Side-chain swaps in an antibody against an HTH arsR-type domain-containing protein

The target is an HTH arsR-type domain-containing protein: MESLGNPTRLRIYRMLVRAGYDGLPVGGLQQKLDIPGSTLSHHCRNLIEAGLMTQERIGTTLVCRANYKAMSALIGYLSDECCADGACEDVREAAKA

The starting antibody Fv, with heavy (H:) and light (L:) chains each numbered sequentially: VH: QVQLQESGPGLVKPSETLSLTCTVSGFSVSFYDWHWVRQAPGKGLEWLGVIEDDGIKYYNTPFTSRLTISVDTSKNQFSLKLSSVTAADTAVYYCAREDGYAIDHWGQGTLVTVSS VL: EIVLTQSPDFQSVTPKEKVTITCRASQSVWRFLHWYQQKPDQSPKLLIKHASTLESGIPSRFSGSGSGTDFTLTINSLEAEDAATYYCQQSFYNQRTFGQGTKLEIK

Predicted structure:
């Protein structure tokens, strides 16, 4: 998961997971991150190419969502490593949201 | 279950610093966003600020110069400091948890009176 | 700065009536508008999140609707225990804001 090794992309992904099925309009991501639009577009493209994020145009609004299939796979991978040492309940809870 | 408990002095003198701590139980302070909200007697809710799970902070604009929110992960607590207080800062202070962009848990609130 | 304006400020209502409270945002908050109930001398309690999602444990007589700038909290068949002050709150912008509150009393 090299895409999530970048702090900004990890933050974007976390924001989308917390937004649930509604997602966030791209303007909302930019507002919350307070970064240039070109920088956000670069990060979004990287996340989309990594299969972690989707975008859907609804009217004039571009809506960003976490890819929950990719998140479930990631959480399964992390849980196998982490839960061998015993305390991953919060990670599993987050994945289910 | 998740519980939030505010603690600190109930009386603070003008010009001094108001200092409160919220003790969190049931969940790690590291995994959610944590808010301070206050309510002056007979008034509405006033949002003071938030510290997000990655340490980024946002403060309500009038409080930017006086307000500090911080986290102590070893004690599972977060705290509020409001400097240079006046009688206008007399209020019930709430700590609160945000999950999924909504505040879903609130402390009991603690009254802080600013008086000579 | 996002201003949330609630209407009405105060309402005296008869039990079993339908009550509607509105919240208007000065700019779009999309669906990140939440409703809280605060009874006298109590902490606020989340009722509705993301405009229309009922929080677990909240009676089904409460509902929310709206998106963008115009939002509504509805109480179908008001009960005496619903006497409280109701607040809307937005979390779309980093600077969160609350509405001024709507106080409901029972006749």
């Amino acid at each position: 998961m090299e895409s999530l090794g970048n702090p900004t992309r990890l933050r974007i992904y976390r924001m989308l997971v917390r937004a649930g099925y509604d997602g966030l309009p791209v303007g909302g991501l930019q507002q919350k991150l307070d970064i240039p639009g070109s920088t956000l577009s670069h990060h979004c493209r990287n996340l989309i190419e990594a299969g972690l994020m989707t975008q859907e145009r609804i009217g004039t609004t571009l809506v960003c969502r976490a890819n929950y299939k990719a998140m479930s796979a990631l959480i399964g991978y992390l849980s196998d490593e982490c839960c061998a040492d015993g305390a991953c309940e919060d990670v599993r809870e987050a994945a289910k949201a | 279950q998740v519980q939030l408990q505010e603690s600190g002095p109930g009386l603070v003198k003008p010009s001094e610093t108001l200092s409160l701590t919220c003790t969190v139980s049931g969940f790690s302070v590291s995994f959610y966003d944590w808010h301070w909200v206050r309510q002056a007697p007979g008034k509405g809710l006033e949002w003071l600020g938030v510290i997000e799970d990655d340490g980024i902070k946002y403060y309500n604009t009038p409080f930017t110069s006086r307000l500090t929110i911080s986290v102590d992960t070893s004690k599972n607590q977060f705290s509020l400091k409001l400097s240079s207080v006046t009688a206008a800062d007399t209020a019930v202070y709430y700590c609160a948890r945000e999950d999924g962009y909504a505040i879903d848990h609130w402390g009991q609130g603690t009254l802080v009176t600013v008086s000579s | 700065e996002i201003v949330l304006t609630q209407s009405p400020d105060f309402q005296s209502v008869t039990p079993k009536e339908k009550v509607t409270i509105t919240c208007r945002a000065s700019q779009s908050v999309w669906r990140f508008l939440h409703w809280y109930q605060q009874k006298p001398d109590q902490s606020p309690k989340l009722l509705i999140k993301h405009a229309s999602t009922l929080e677990s444990g909240i009676p089904s007589r409460f509902s929310g609707s709206g998106s963008g700038t115009d939002f509504t909290l509805t109480i179908n068949s008001l009960e005496a225990e619903d006497a409280a002050t109701y607040y809307c709150q937005q979390s779309f912008y980093n600077q969160r804001t609350f509405g001024q509150g709507t106080k409901l009393e029972i006749k």

Every effect described here comes from comparing computer-predicted interfaces, so neither the structures nor the outcomes are measured.

What happens when L:R31S replaces an arginine in CDR-L1 with serine? Predicted affinity decreases, and the starting design remains the parent. The swap removes a long, positively charged side chain, but the model cannot place either antibody reliably on the target, so no contact explains the loss.

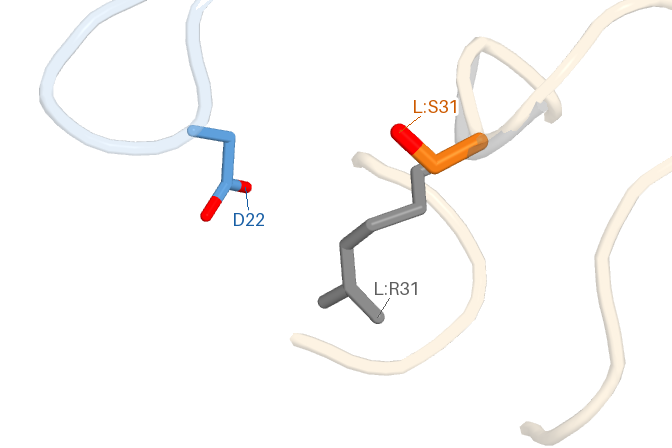
The L:R31S site, with the old side chain in gray, the new one in orange and target D22 in blue. These views use one predicted model apiece and draw its polar contacts as dashes; only those that persist from model to model count as bonds in the text.

How does H:Y101D, in CDR-H3, compare with the parent? This variant is predicted to bind worse and is dropped. A large aromatic residue becomes a small acid, though with both binding modes uncertain, the cause stays open.

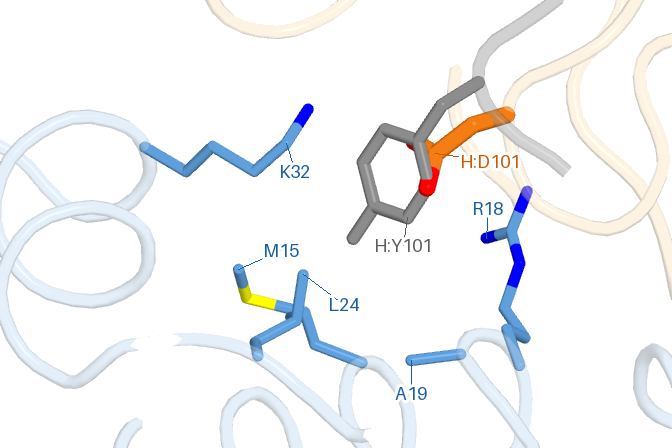
H:Y101D is shown with target M15, R18, A19, L24 and K32.

What does H:G100R do, one position earlier in that loop? Predicted affinity increases, and the variant becomes the parent. Where the glycine design has no settled position, this one docks with H:R100 against target R18 and E93. The long side chain may supply missing contact surface, and its charge may suit the target's acidic C-terminal stretch. Replacing glycine could also stiffen the loop.

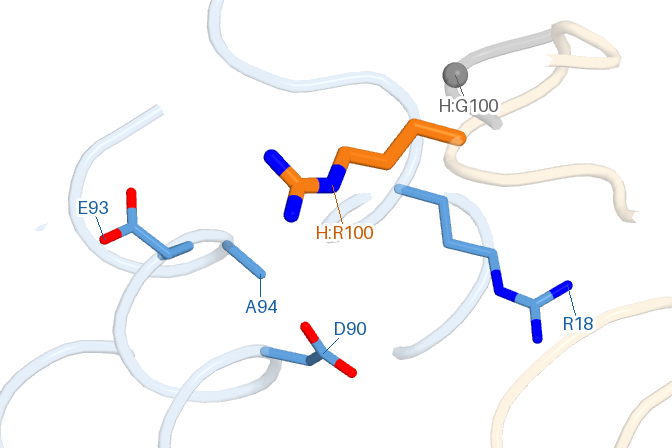
H:G100R appears alongside target R18, D90, E93 and A94.

What comes of trading an acid for a ring in CDR-H2, with H:D54Y? Predicted affinity is essentially unchanged, so the parent stays. H:D54 forms a salt bridge with target R14, whereas the tyrosine lies against both R14 and L10 of the target. The added packing plausibly offsets the lost charge pair.

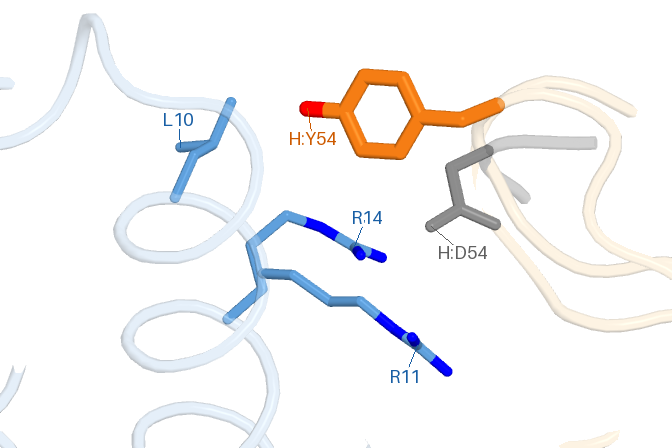
A close view of H:D54Y includes target L10, R11 and R14.

How does the design respond to H:F31W in CDR-H1? The predicted effect is neutral, and the swap is not kept. The phenylalanine has no lasting contact with the target, while the larger tryptophan reaches target V91. That hydrophobic touch apparently adds too little to matter.

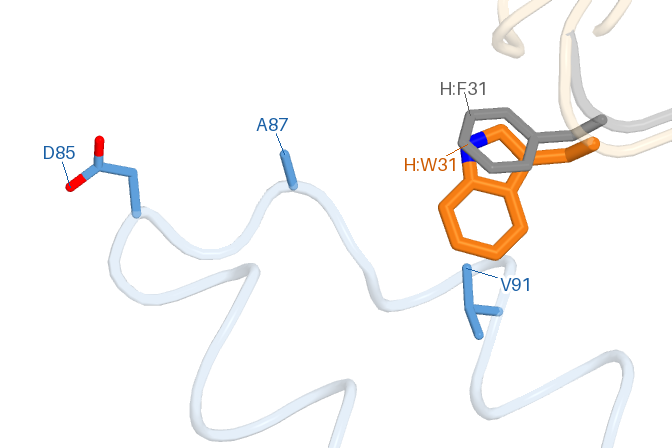
H:F31W is drawn with target D85, A87 and V91.

What follows when L:F92Y adds a hydroxyl to a ring in CDR-L3? The variant is predicted to bind better and takes over as the parent. Either ring rests on target L24, P25 and G28, and the residue's backbone hydrogen-bonds to target K32. Tyrosine adds a side-chain hydrogen bond to the backbone of target G28, and its own backbone now also bonds to target Q31. Elsewhere, L:W30 gains a hydrogen bond to the backbone of target D22. The hydroxyl seems to anchor the ring without disturbing its packing.

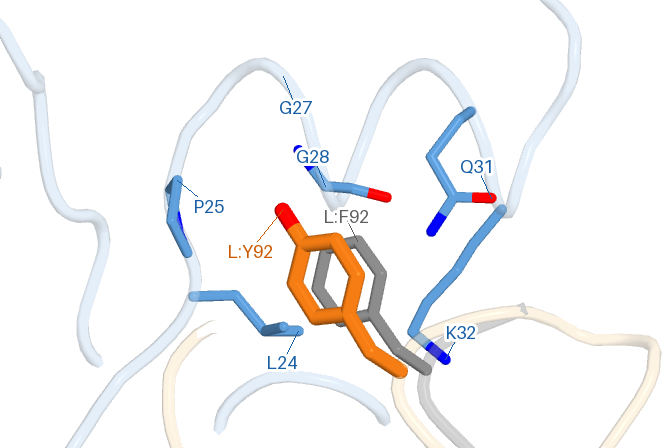
L:F92Y is shown among target L24, P25, G27, G28, Q31 and K32.

What is the joint effect of H:Y101F in CDR-H3 and L:F32W in CDR-L1? The pair is computed to be unfavorable and is discarded. H:F101 still lies against target R18 and A19 but lacks the hydroxyl that bonds to the backbone of target M15. L:W32 meets target A19 and L24, just as phenylalanine does. Meanwhile, H:D54 gains a salt bridge with target R14, and L:W30 loses its bond to target D22. The missing hydroxyl is a plausible cause, but neither swap is tested alone.

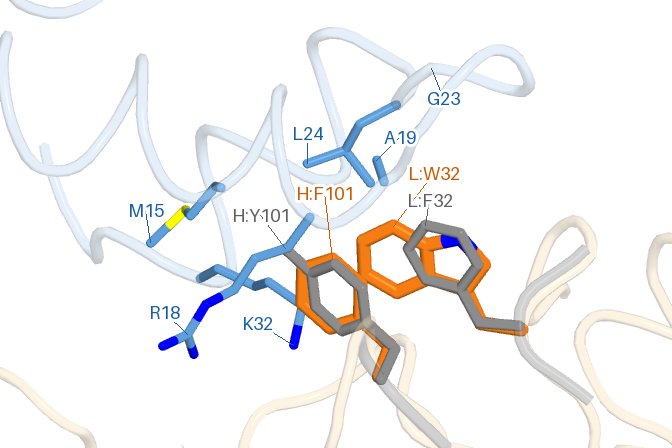
H:Y101F and L:F32W appear with target M15, R18, A19, G23, L24 and K32.

Does H:K57T, in CDR-H2, alter the prediction? The variant is predicted to bind about as well as the parent, which is retained. Neither lysine nor threonine engages the target consistently here, which probably explains the indifference.

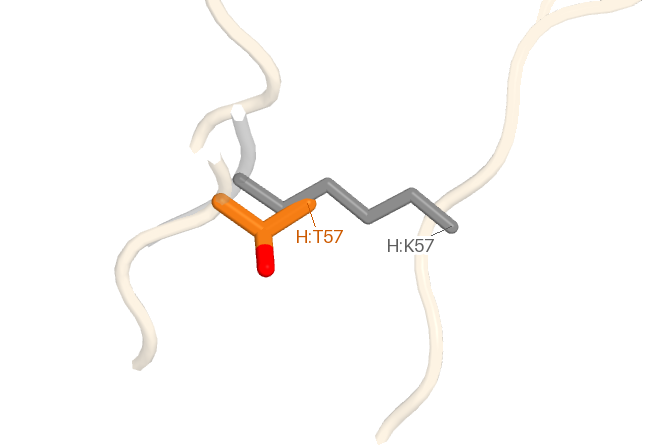
H:K57T is shown with no target residue near enough to draw.

What if H:R100D reverses a charge in CDR-H3? Predicted affinity decreases sharply, and arginine stays. In the parent, H:R100 rests against target R18 and A94; with aspartate, the model finds no dependable docking. A short acid probably cannot span the same distance, and it may be repelled by nearby target E93.

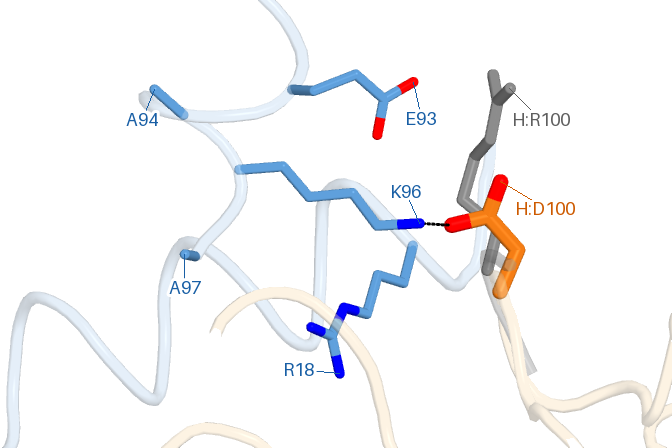
The H:R100D site is drawn with target R18, E93, A94, K96 and A97.

How does an arginine fare next door, with H:Y101R? By the model, this variant is far less likely to bind, and it is set aside. The parent's tyrosine bonds to the backbone of target M15 and covers target R18 and A19, while the variant has no reliable placement. Since aspartate also does worse here, the site seems to prefer a neutral aromatic residue to either charge.

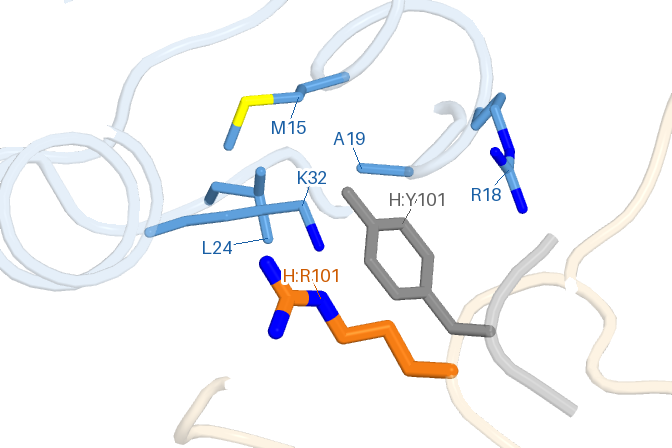
H:Y101R is pictured with target M15, R18, A19, L24 and K32.

What does an extra methyl group do in CDR-L3, with L:S91T? The predicted effect is negative, so serine is kept. Both residues hydrogen-bond through their backbone to target K32, but L:W30 loses its bond to the backbone of target D22. The branched threonine may nudge the neighboring loop, an indirect effect that its own contacts would not reveal.

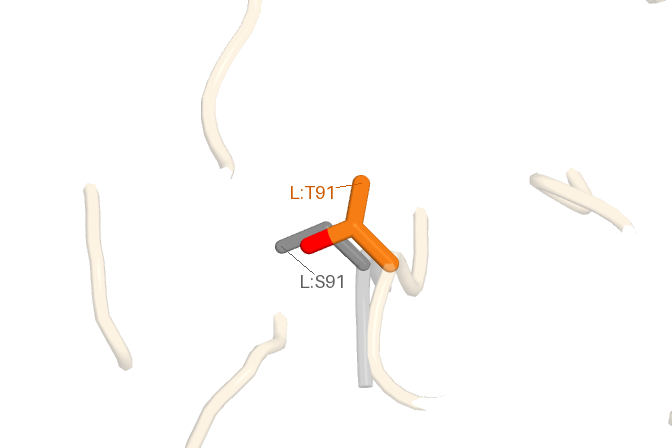
L:S91T is seen up close, with no target residue within drawing range.

What results from combining H:Y32N in CDR-H1 with H:R100Y in CDR-H3? The variant is predicted to bind much worse, and neither swap is carried forward. H:Y32 only grazes target D90, and asparagine makes no persistent contact. H:Y100 keeps the contact with target R18 but loses target A94. In the other chain, L:W30 exchanges its hydrogen bonds to target D22 and G23 for packing against target G23 and L24, and L:F32 loses target A19. Removing the arginine may be the main cost, in line with the other results at that position, but the paired swaps cannot be separated.

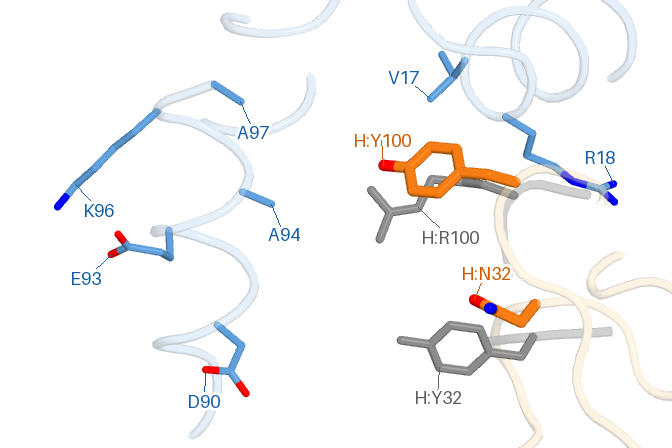
H:R100Y and H:Y32N are shown with target residues including R18, D90, E93 and A94.

Where does L:W30I, in CDR-L1, leave the design? It is computed to be strongly unfavorable, and the parent stands. The tryptophan lies against target P25 and V63 and hydrogen-bonds to the target backbone at D22 and G23. With isoleucine, the binding mode becomes uncertain. Isoleucine is hydrophobic too, but lacks the broad ring and NH donor that this site probably needs.

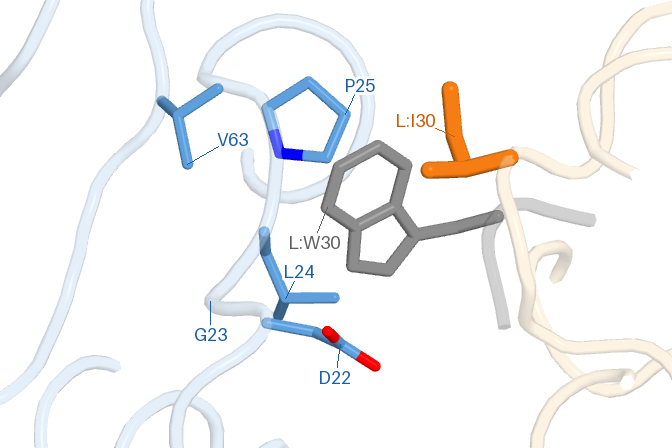
L:W30I appears with target D22, G23, L24, P25 and V63.

What happens when H:Y101F is paired with L:N94F in CDR-L3? Predicted affinity decreases greatly, and both swaps are dropped. In the parent, H:Y101 bonds to the backbone of target M15, while L:N94 touches target K32 and bonds to its backbone. Phenylalanine side chains can make neither bond, which may be why the variant has no convincing fit. The share of each swap is unknown.

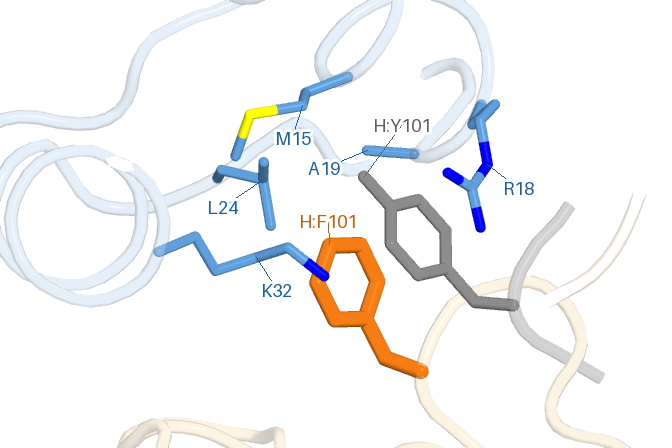
H:Y101F is drawn beside target M15, R18, A19, L24 and K32.

How does glutamate compare with tyrosine in L:Y92E? The predicted effect is strongly negative, so tyrosine remains. Of this residue's contacts, only the bond from its backbone to target K32 survives. The packing against target L24, P25 and G28 disappears, along with the hydrogen bonds to target G28 and Q31. H:D54 gains a salt bridge with target R14, evidently without making up the loss. A flexible acid seems a poor match for this largely nonpolar patch.

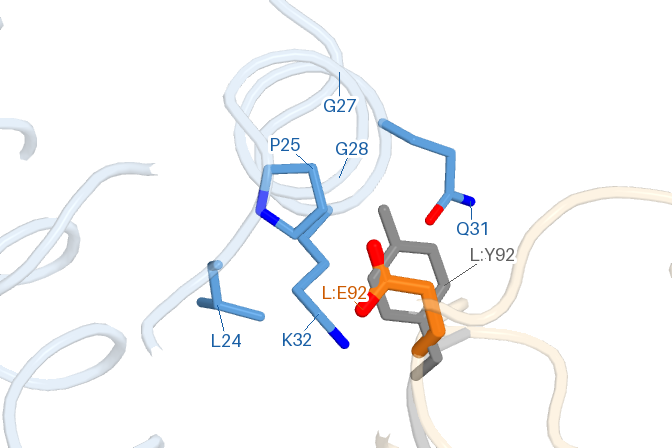
The view of L:Y92E includes target L24, P25, G27, G28, Q31 and K32.

What does L:N94E do at the position facing target K32? The model makes this variant much less likely to bind, and asparagine is retained. An acid might be expected to pair with lysine, but L:N94 hydrogen-bonds to that residue's backbone, and the glutamate variant cannot be placed with confidence. Glutamate is longer and lacks the amide donor, so reach and hydrogen bonding probably matter more here than opposite charge.

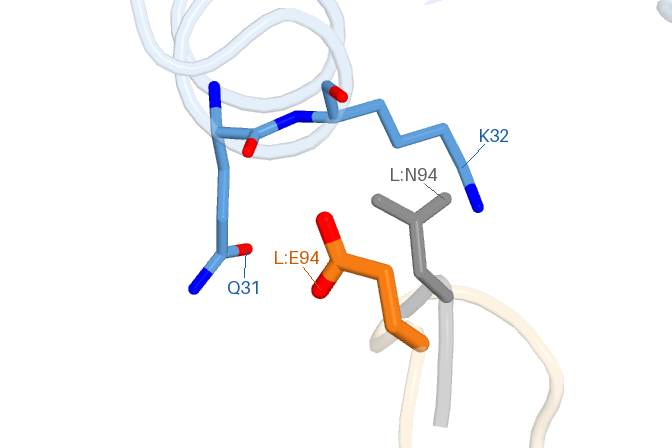
L:N94E is shown with target Q31 and K32.

What is the outcome of H:Y58H in CDR-H2 together with L:F32M in CDR-L1? Predicted affinity increases greatly, and both swaps are kept. H:Y58 hydrogen-bonds to target R11, whereas histidine has no regular target contact. L:M32 keeps the contact with target L24 but gives up that with target A19. These losses do not explain the gain. Flexible methionine or smaller histidine might let the surfaces settle together more comfortably, but neither can be credited alone.

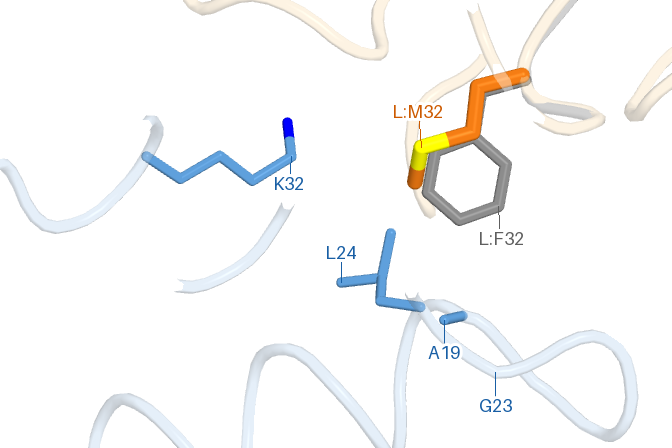
L:F32M is pictured with target A19, G23, L24 and K32.

The best design overall carries H:Y58H, H:G100R, L:F32M and L:F92Y, has a confidently modelled interface, and is predicted to bind far better than the start: VH: QVQLQESGPGLVKPSETLSLTCTVSGFSVSFYDWHWVRQAPGKGLEWLGVIEDDGIKHYNTPFTSRLTISVDTSKNQFSLKLSSVTAADTAVYYCAREDRYAIDHWGQGTLVTVSS VL: EIVLTQSPDFQSVTPKEKVTITCRASQSVWRMLHWYQQKPDQSPKLLIKHASTLESGIPSRFSGSGSGTDFTLTINSLEAEDAATYYCQQSYYNQRTFGQGTKLEIK

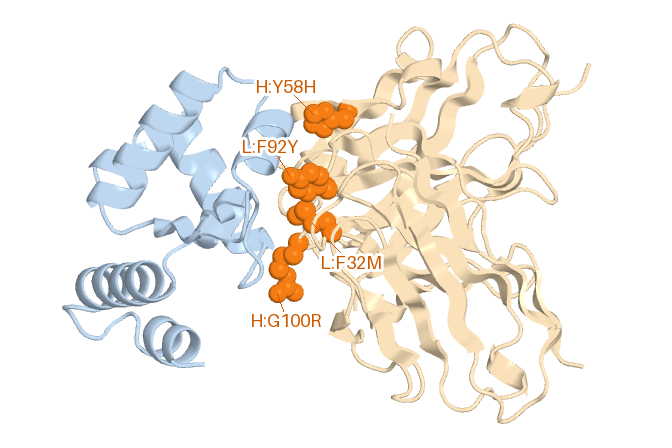
The whole final complex shows the target in pale blue, the binder in pale orange and the side chains that differ from the start as orange spheres.

Against this target, the predictions favor a heavy chain that meets the helical arginines with acids: H:D33 pairs with target R18, H:E52 with target R11, and H:D53 with target R14 and R18. In CDR-H3 they favor the long, positive H:R100 against target R18, and the aromatic H:Y101, whose hydroxyl reaches the backbone of target M15.

In the light chain, they favor rings that both pack and hydrogen-bond to the target backbone, namely L:W30 at target G23, P25 and V63, and L:Y92 at target L24, P25 and G28. L:R31 forms a salt bridge with target D22 in the final model, which may explain why serine does worse there. The small L:S91 and the amide L:N94 hold target K32, while L:Y93 rests on target Q31. L:M32, against target L24, is favored in combination with H:H58.

The predictions argue against an acid in place of H:R100, L:Y92 or L:N94, either charge in place of H:Y101, and a branched side chain in place of L:W30 or L:S91. The swaps tried at H:F31, H:D54 and H:K57 make little computed difference.